The target is a DUF4224 domain-containing protein from Comamonas.

Target sequence: MSTFLTPDEIKELTGIARGKAGKTREMLQAATLRTMKIPFFLNAVGRPIVTRHSIEGQAIQEDSTETWEPAFSHG

Starting nanobody, numbered sequentially along the chain: QVQLQESGGGLVMTGGSLRLSCAVSGRTDSLNTMAWFRQAPGKEREFVSGMWLGISSTYSADSVKDRFTISRDKTKNTVYLQMNSLKPEDTAVYYCAAIDKARLTTRLGRREMDYWGQGTQVTVSS

Co-folded model of the target and the binder:
């Protein structure tokens, strides 16, 4: 079990496979990760480093709301 | 565009097992996440187990993580929920759900889901 997402997994997660308009693939991937609110670091060559725990930590965001929704969730 | 149909529910004794299936049809390549939710009478629909399709990772609620396993057969466009060691509190209607890739999220909350199945009843008797 890998602690970090692979480059292919970063590509699949962000939908960014290539650089564009003077920005590298890695710059675009980082921007997308920020939009998705996923914590990450850049390594020495600029590649985003994302842990699987970061993804799991986003799965059930406590601030969102299970406790805020009234009974209308029953239908 | 995307249709989800659950099957495999039924009546089972405490301690038994069931495997639920979710058949996915339509634009199946547009999904980034599949998940199972359940709703017992008088309760809110709650998350059970989910998988992020592009990164081969899964996540399950604490109450079921030792007993339920989500999996996928991509060639059949089907997602499964293997439920072992079933308890009466697992009694509920189980729903398959999915998130479209355009949503750009890794959250598995009920409000994130773009597509829902119609549900399959699971009843666990003593």
């Amino acid at each position: 079990m890998s602690t970090f997402l692979t480059p292919d997994e970063i590509k699949e997660l962000t939908g960014i496979a290539r650089g564009k308009a003077g920005k590298t693939r890695e710059m675009l991937q980082a921007a997308t990760l920020r939009t998705m609110k996923i914590p990450f670091f850049l390594n020495a060559v600029g590649r985003p480093i994302v842990t699987r725990h970061s993804i799991e930590g986003q799965a059930i965001q406590e601030d969102s709301t299970e406790t805020w929704e009234p009974a209308f969730s029953h239908g | 565009q995307v249709q989800l149909q659950e099957s495999g529910g039924g009546l089972v004794m405490t301690g038994g097992s069931l495997r639920l299936s979710c058949a996915v049809s339509g634009r199946t390549d547009s999904l980034n996440t599949m998940a199972w939710f359940r709703q017992a009478p008088g309760k809110e629909r709650e998350f059970v187990s989910g998988m992020w399709l592009g990164i081969s990772s899964t996540y399950s609620a604490d109450s079921v993580k030792d007993r339920f396993t989500i999996s996928r057969d991509k060639t059949k466009n089907t997602v499964y929920l293997q439920m072992n060691s079933l308890k009466p509190e697992d009694t509920a209607v189980y729903y398959c759900a999915a998130i479209d890739k355009a949503r750009l999220t890794t959250r598995l909350g009920r409000r994130e889901m773009d597509y829902w199945g119609q549900g399959t009843q699971v009843t666990v008797s003593s």

Every structure and every effect on binding described here is a computed prediction, not a measurement.

## Candidate 1

The predicted outcome of L108->N is a loss of binding against the starting design, the first running best. In the binder's CDR3, L108 rests against target A59, and their backbones share a hydrogen bond. With asparagine, the model finds no reliable placement for the binder. A polar amide is probably a poor partner for alanine's methyl group.

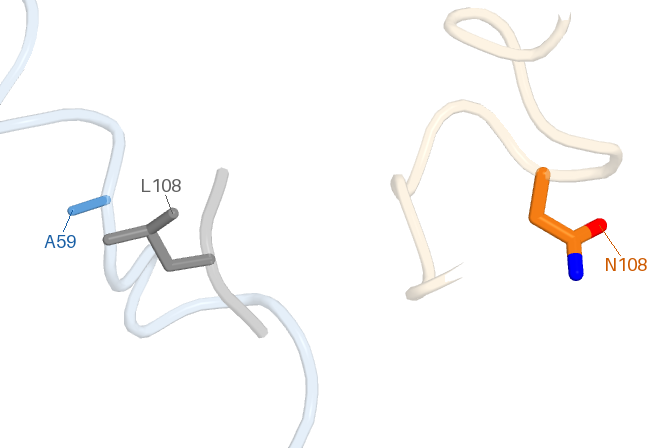
L108->N beside target A59, overlaid on the earlier pose, with the old side chain gray, the new one orange and target residues blue. Throughout, dashed lines are the polar contacts of just the one model drawn; the text goes by what most predictions agree on, which may be fewer bonds.

## Candidate 2

Variant I55->P + L108->I + R110->I has a lower predicted affinity than the running best, and its pose is uncertain. Binder I55, in CDR2, originally contacts target L5, E9 and I55 and makes a backbone hydrogen bond to target R52, while binder R110 has no stable contact. Proline could distort CDR2, and branched isoleucine could disturb the fit at target A59, but the effects cannot be separated.

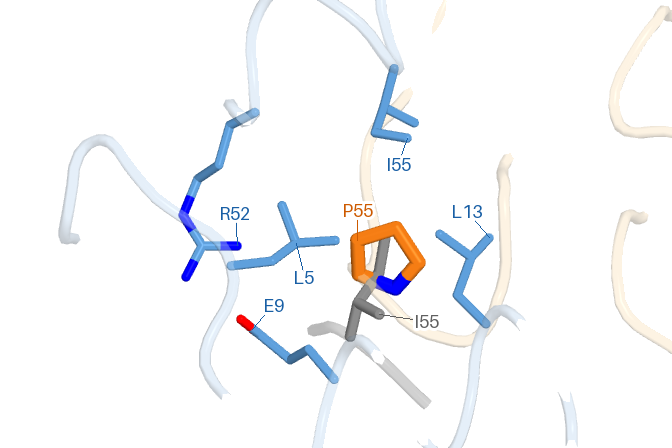
I55->P with target L5, E9, L13, R52 and I55.

## Candidate 3

R111->K likely leaves complex formation unaffected, and the running best stays. Neither side chain at this CDR3 position holds a steady contact with the target, and the mutation preserves the positive charge.

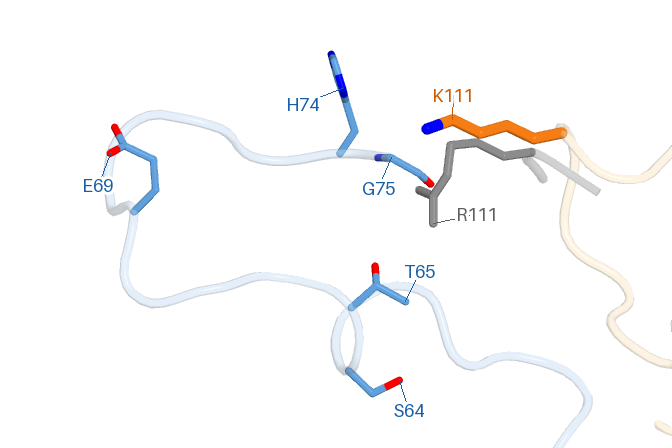
R111->K with target S64, T65, E69, H74 and G75.

## Candidate 4

With T106->D, the modelled complex seems more loosely bound than the running best. Threonine, in CDR3, lies against target I38 and I55, whereas the aspartate variant has no dependable pose. Burying a carboxylate beside these isoleucines probably strips it of water with little in return.

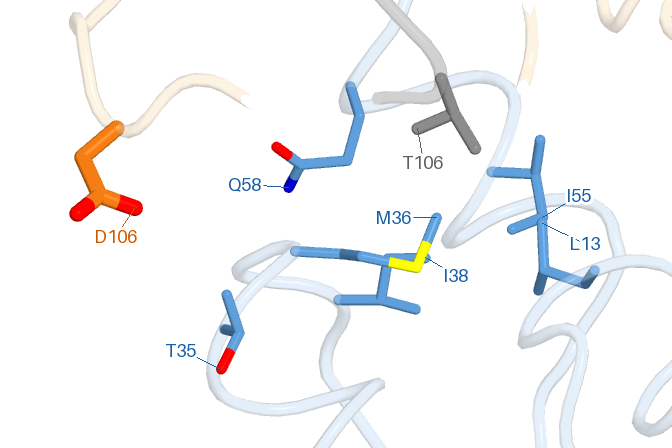
T106->D overlaid on the earlier pose, among target L13, M36, I38, I55 and Q58.

## Candidate 5

Applied to the running best, S57->R + Y59->I + R107->Y is predicted to be detrimental to binding, and the binder's placement becomes uncertain. In the original CDR2, S57 hydrogen-bonds to target R52, and Y59 covers target A59 and I60. Binder R107 only grazes the target between Q58 and S64. An arginine facing target R52 may be repelled, though losing either of the other side chains could also matter.

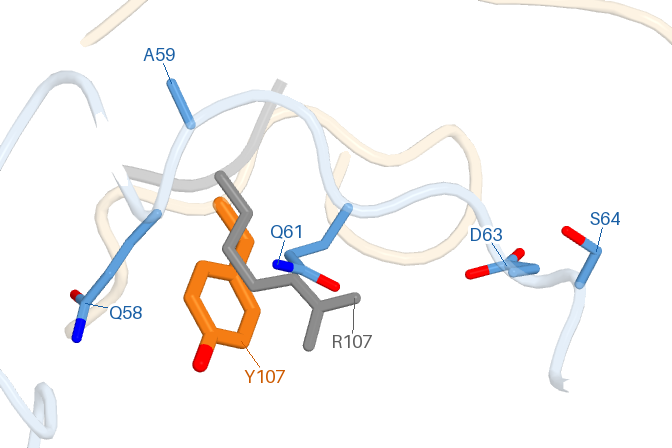
R107->Y with target Q58, A59, Q61, D63 and S64.

## Candidate 6

Predicted binding after S57->D + R110->L + R111->S is weaker than for the running best, with no trustworthy pose. Of the replaced residues, only S57 has a steady target contact. Aspartate might seem a natural partner for target R52, but acidic target E56 is also close. The loss of positive charge from CDR3 is another possible cause.

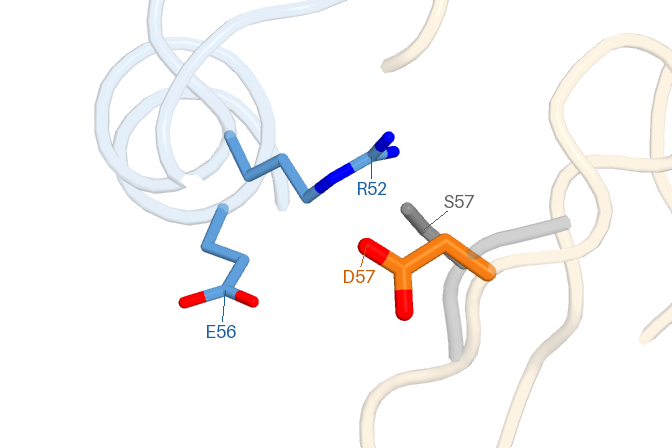
S57->D overlaid on the earlier pose, beside target R52 and E56.

## Candidate 7

The predicted outcome of L104->Y + T106->V + E112->Y is a large gain in binding, and this candidate becomes the running best. All the mutations lie in CDR3. Where L104 only brushes target M36, tyrosine reaches T32 and T35 on the same helix. V106 keeps the contact with target I38, replacing threonine's hydroxyl with a methyl group. Y112 hydrogen-bonds to the backbone of target D63, where glutamate had no stable partner.

Unchanged binder residues also engage: R107 gains a hydrogen bond to target Q58 and a salt bridge with D63, and S56 gains a backbone hydrogen bond to target E9. Better nonpolar coverage and less negative charge near an acidic target loop could both help, but the credit belongs to the set.

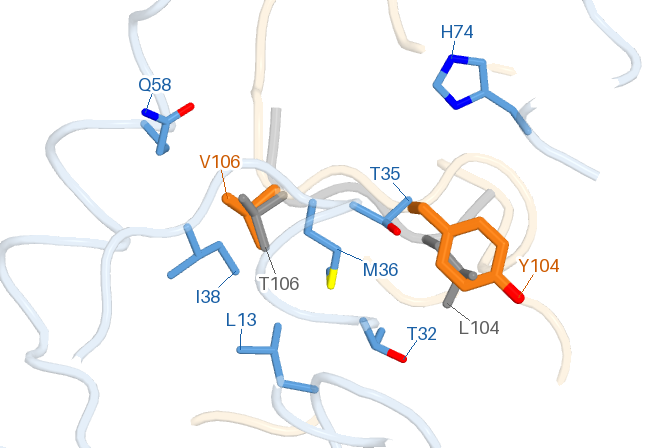
T106->V and L104->Y with target L13, T32, T35, M36, I38 and Q58.

## Candidate 8

Variant S57->L shows a gain in predicted affinity and is carried forward as the running best. Serine's hydrogen bond to target R52 gives way to leucine nestling against target R52, I55 and E56, while binder S56 gains a backbone hydrogen bond to R52. Charged residues have nonpolar stems, and covering these together with the isoleucine seems to be worth more than serine's polar contact.

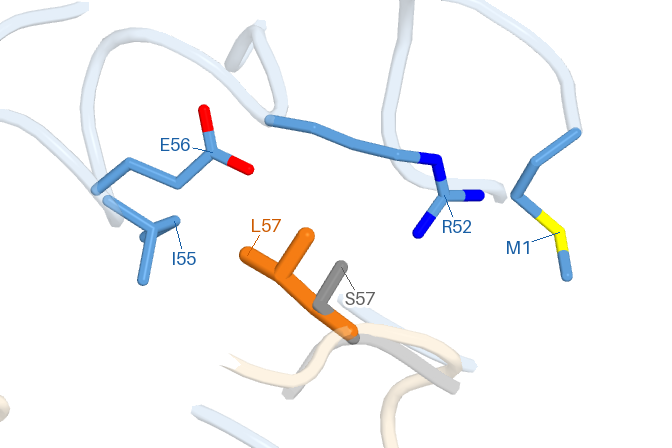
S57->L with target M1, R52, I55 and E56.

## Candidate 9

Y104->W likely disfavors complex formation relative to the running best. Tryptophan lies against target T32 and T35 just as tyrosine does, so the contacts do not explain the loss. The larger ring may simply fit this helix surface less well.

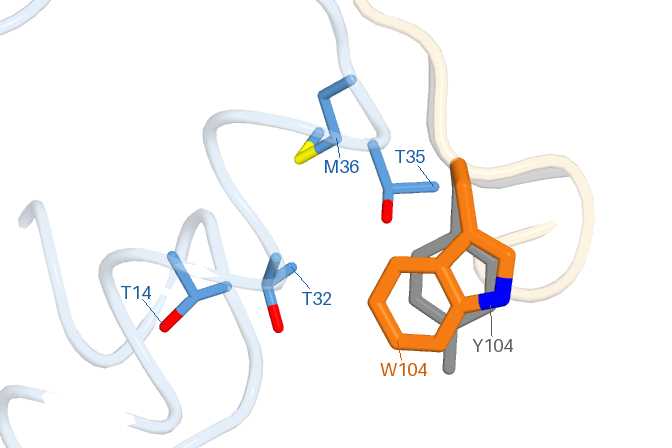
Y104->W with target T14, T32, T35 and M36.

## Candidate 10

With S56->H, the modelled complex seems just as tightly bound, and the running best keeps its serine. This CDR2 position loses its backbone hydrogen bonds to target E9 and R52, and histidine only skims E9. Meanwhile, binder I55 gains a backbone hydrogen bond to target R52, and binder W52 gains contact with target E56. These changes may offset one another.

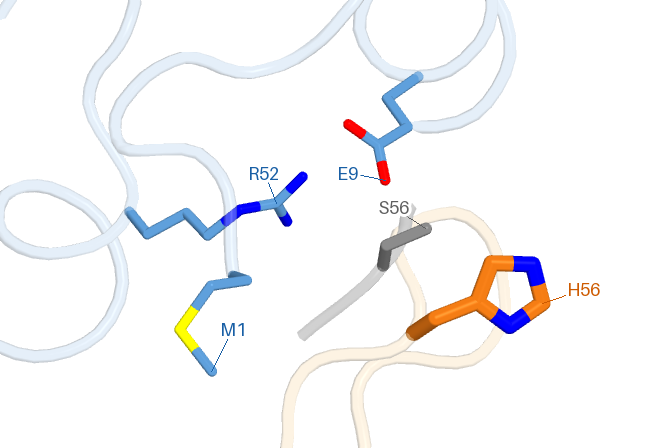
S56->H with target M1, E9 and R52.

## Candidate 11

Applied to the running best, G54->A is predicted to be beneficial for binding, and it is kept. Glycine, in CDR2, makes only glancing contact with target E9 and E12, whereas alanine's methyl group settles against E12 and L13 on that helix. Binder W52 gains contact with target E56, and binder S56 loses its backbone hydrogen bonds. Filling a small gap, and perhaps stiffening the loop, appears to outweigh that loss.

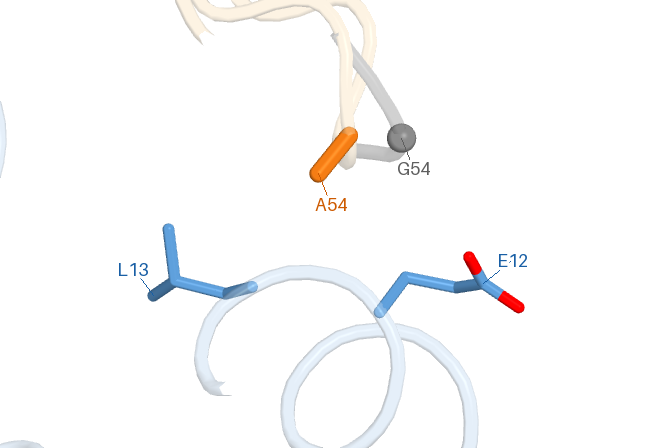
G54->A with target E12 and L13.

## Candidate 12

Predicted binding after V106->G is much weaker than for the running best, and the model cannot settle on a pose. Valine sits against target I38, I55 and Q58. Glycine presumably leaves a cavity there and loosens CDR3. Together with the aspartate result, this suggests that position 106 needs an uncharged side chain with some nonpolar bulk.

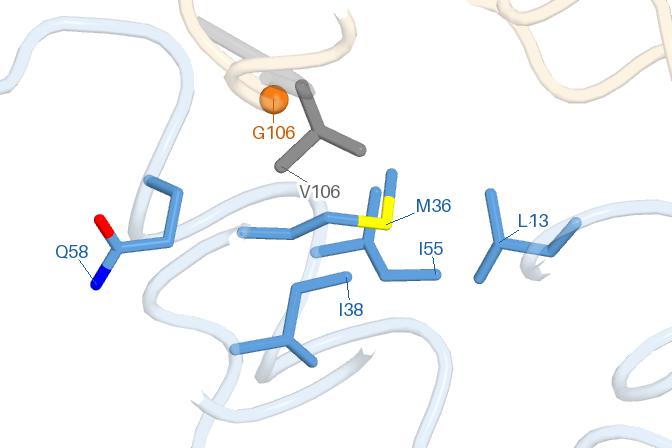
V106->G overlaid on the earlier pose, among target L13, M36, I38, I55 and Q58.

## Candidate 13

The predicted outcome of R107->G is a large loss of binding against the running best. Arginine lies along target Q58 and Q61, hydrogen-bonds to Q58 and forms a salt bridge with D63. Glycine offers only a backbone hydrogen bond to target E62.

The interface also rearranges. Binder T105 and R111 gain hydrogen bonds to target E62, but R111 loses its salt bridge to that residue. Binder Y59 loses contact with target A59, and binder L108 loses its backbone bond to it. R107 therefore seems to hold its neighbors in register as well.

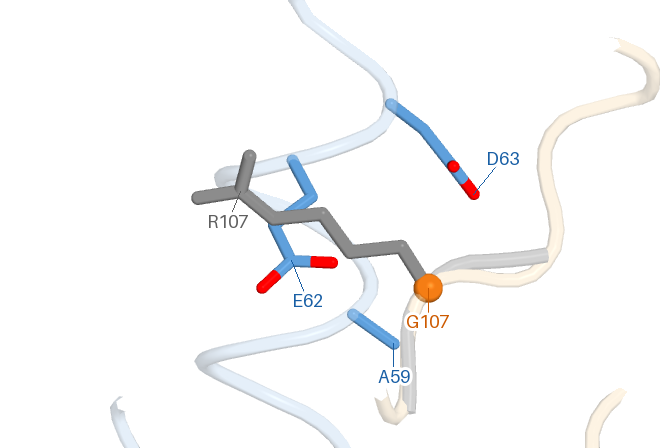
R107->G, with the old binder overlaid on the new pose, near target A59, E62 and D63.

## Candidate 14

Variant R107->L falls far below the running best in predicted affinity. Leucine still touches target Q58 but can make neither the hydrogen bond nor the salt bridge. Binder L108 and Y112 lose their hydrogen bonds to the backbone of target A59 and D63, respectively, and binder Y59 loses contact with target E56. Nonpolar bulk apparently cannot replace arginine's reach and charged tip.

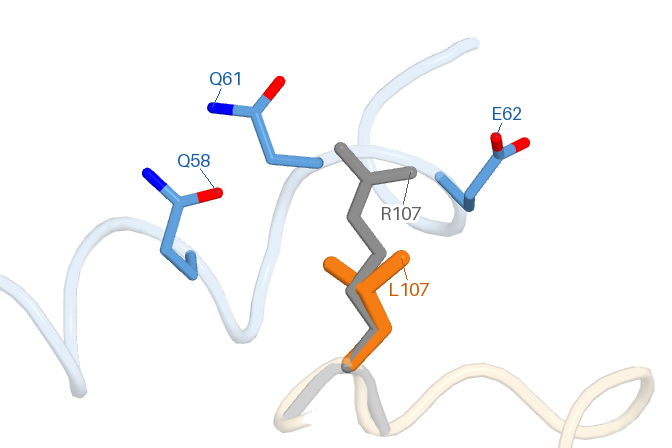
R107->L, with the old binder overlaid on the new pose, near target Q58, Q61 and E62.

## Candidate 15

Y59->E likely disfavors complex formation by a wide margin, leaving no credible pose. In the running best, the tyrosine spans target E56, A59 and I60. Glutamate removes that broad aromatic surface and brings a negative charge near target E56, and both changes probably hurt.

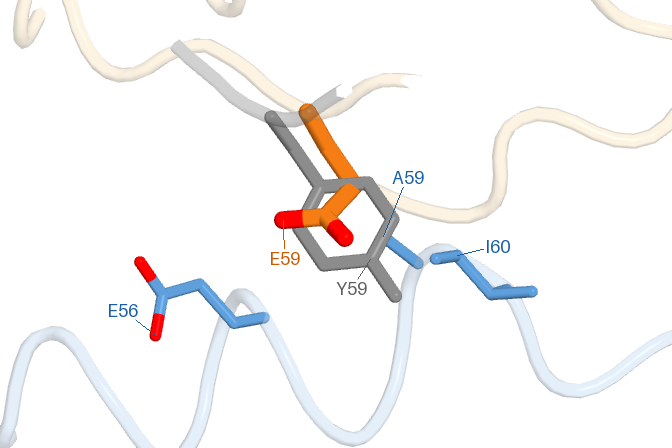
Y59->E with target E56, A59 and I60.

## Candidate 16

With I55->S, the modelled complex seems far more loosely bound than the running best, and its arrangement is uncertain. The binder's isoleucine leans on target L5 and E9. Serine is probably too short and polar to cover this patch, which points to a need for a hydrophobic side chain.

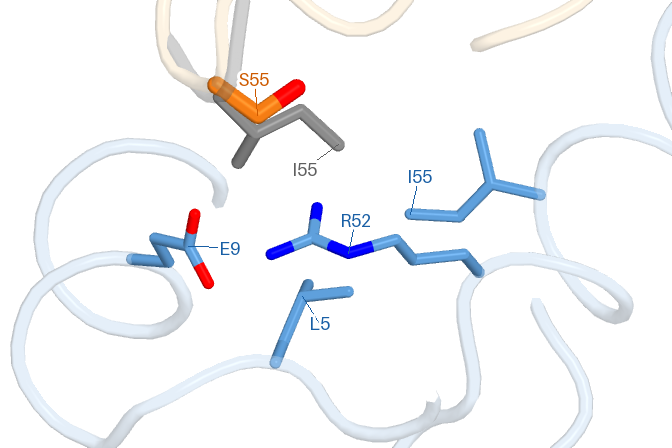
I55->S overlaid on the earlier pose, with target L5, E9, R52 and I55.

## Candidate 17

Applied to the running best, T58->I + Y59->W + Y112->S is predicted to be highly detrimental to binding, and no reliable pose emerges. Binder T58 makes only marginal contact with target E56, so the tyrosines are the likelier causes. Tryptophan may crowd the target around A59, and serine probably cannot both cover target E62 and reach the D63 backbone as Y112 does. This candidate cannot tell those effects apart.

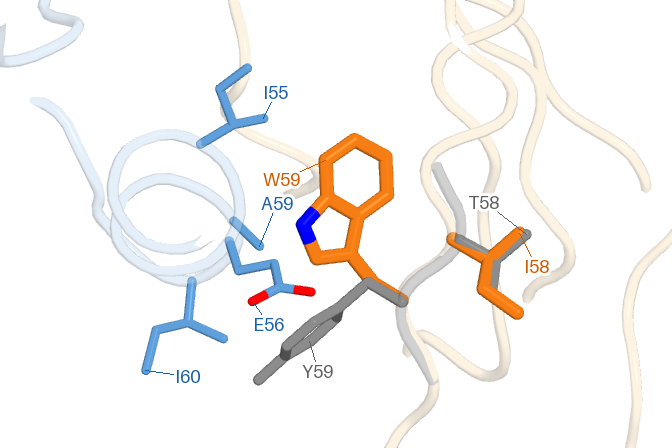
Y59->W and T58->I overlaid on the earlier pose, with target I55, E56, A59 and I60.

## Candidate 18

Predicted binding after L57->Q + L108->I + Y112->F is weaker than for the running best. Glutamine touches target M1 and R52 and hydrogen-bonds to E56 and the R52 backbone, but gives up leucine's contact with target I55. Binder I108 still meets target A59, without the backbone bond. F112, lacking tyrosine's hydroxyl, has no steady contact.

Elsewhere, binder R107 shifts its hydrogen bond to the backbone of target Q58, while binder Y59 and V106 lose contact with target A59 and I55, respectively. The new polar contacts do not appear to repay these losses, though no single mutation can be blamed.

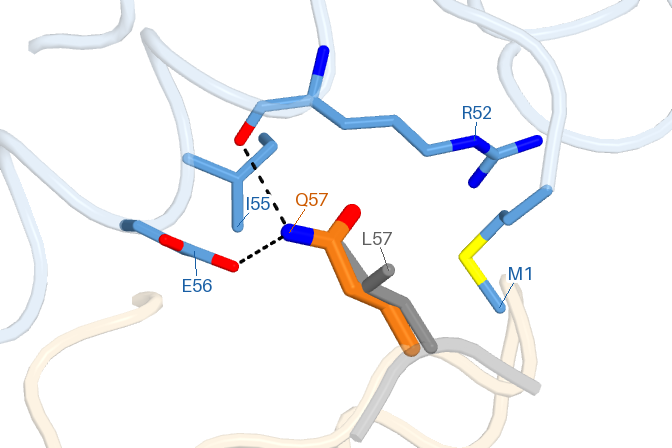
L57->Q with target M1, R52, I55 and E56.

## Candidate 19

The predicted outcome of Y112->D is a loss of binding against the running best. Tyrosine's contact with target E62 and its bond to the D63 backbone disappear, and aspartate finds no lasting partner. Binder R107 also lets go of target Q58, and binder Y104 of target M36. A short, negative side chain is probably ill suited to this acidic loop.

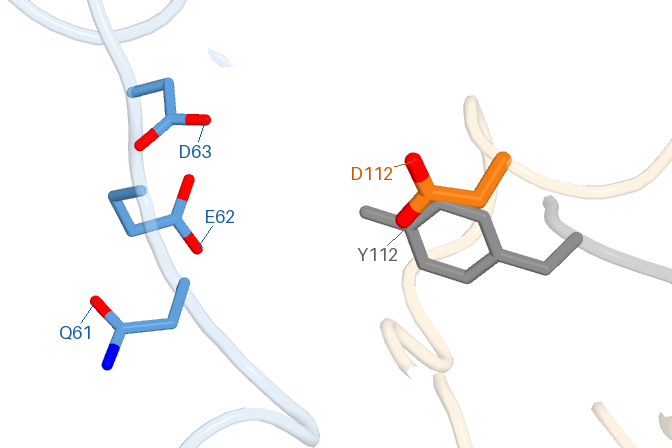
Y112->D with target Q61, E62 and D63.

## What the predictions favor

The best design overall is candidate 11, carrying G54->A + S57->L + L104->Y + T106->V + E112->Y. Its interface is modelled with confidence, and its predicted binding is far stronger than that of the starting design.

Final sequence: QVQLQESGGGLVMTGGSLRLSCAVSGRTDSLNTMAWFRQAPGKEREFVSGMWLAISLTYSADSVKDRFTISRDKTKNTVYLQMNSLKPEDTAVYYCAAIDKARYTVRLGRRYMDYWGQGTQVTVSS

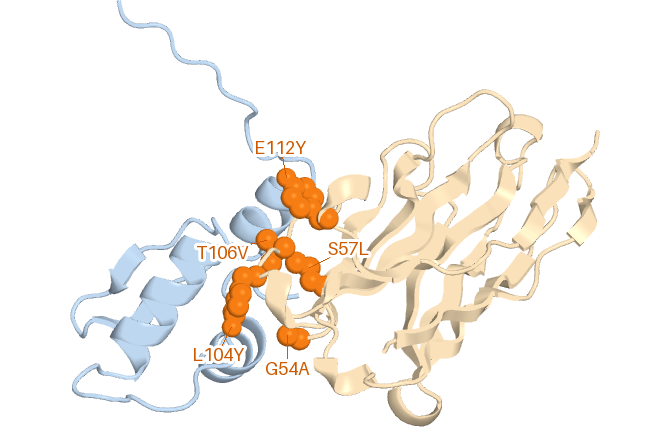
The whole final complex, with the target pale blue, the binder pale orange and the side chains that differ from the start as orange spheres.

In CDR2, the predictions favor close nonpolar coverage: a small methyl group at binder position 54 against target E12 and L13, isoleucine at 55 against target L5 and E9, and leucine at 57 across target R52, I55 and E56. Binder W52 and Y59 lay aromatic rings over the end of that last helix, around target E56 and A59, although W52 is untested by mutation. Position 56 tolerates either serine or histidine.

In CDR3, they favor tyrosine at 104 against target T32, T35 and M36, valine at 106 against target I38 and I55, and leucine at 108, with its backbone bonded to target A59. The target's Q58 to D63 stretch calls for polar partners: arginine at 107 above all, and tyrosine at 112, with binder R111 adding a salt bridge to target E62.

The predictions argue against acidic residues at binder positions 59, 106 and 112, against cutting down the side chain at 55 or 106, and against asparagine at 108 or tryptophan at 104. They favor hydrophobic side chains where the target offers nonpolar surface, even the stems of charged residues, but not in place of the arginine that reaches its acidic loop.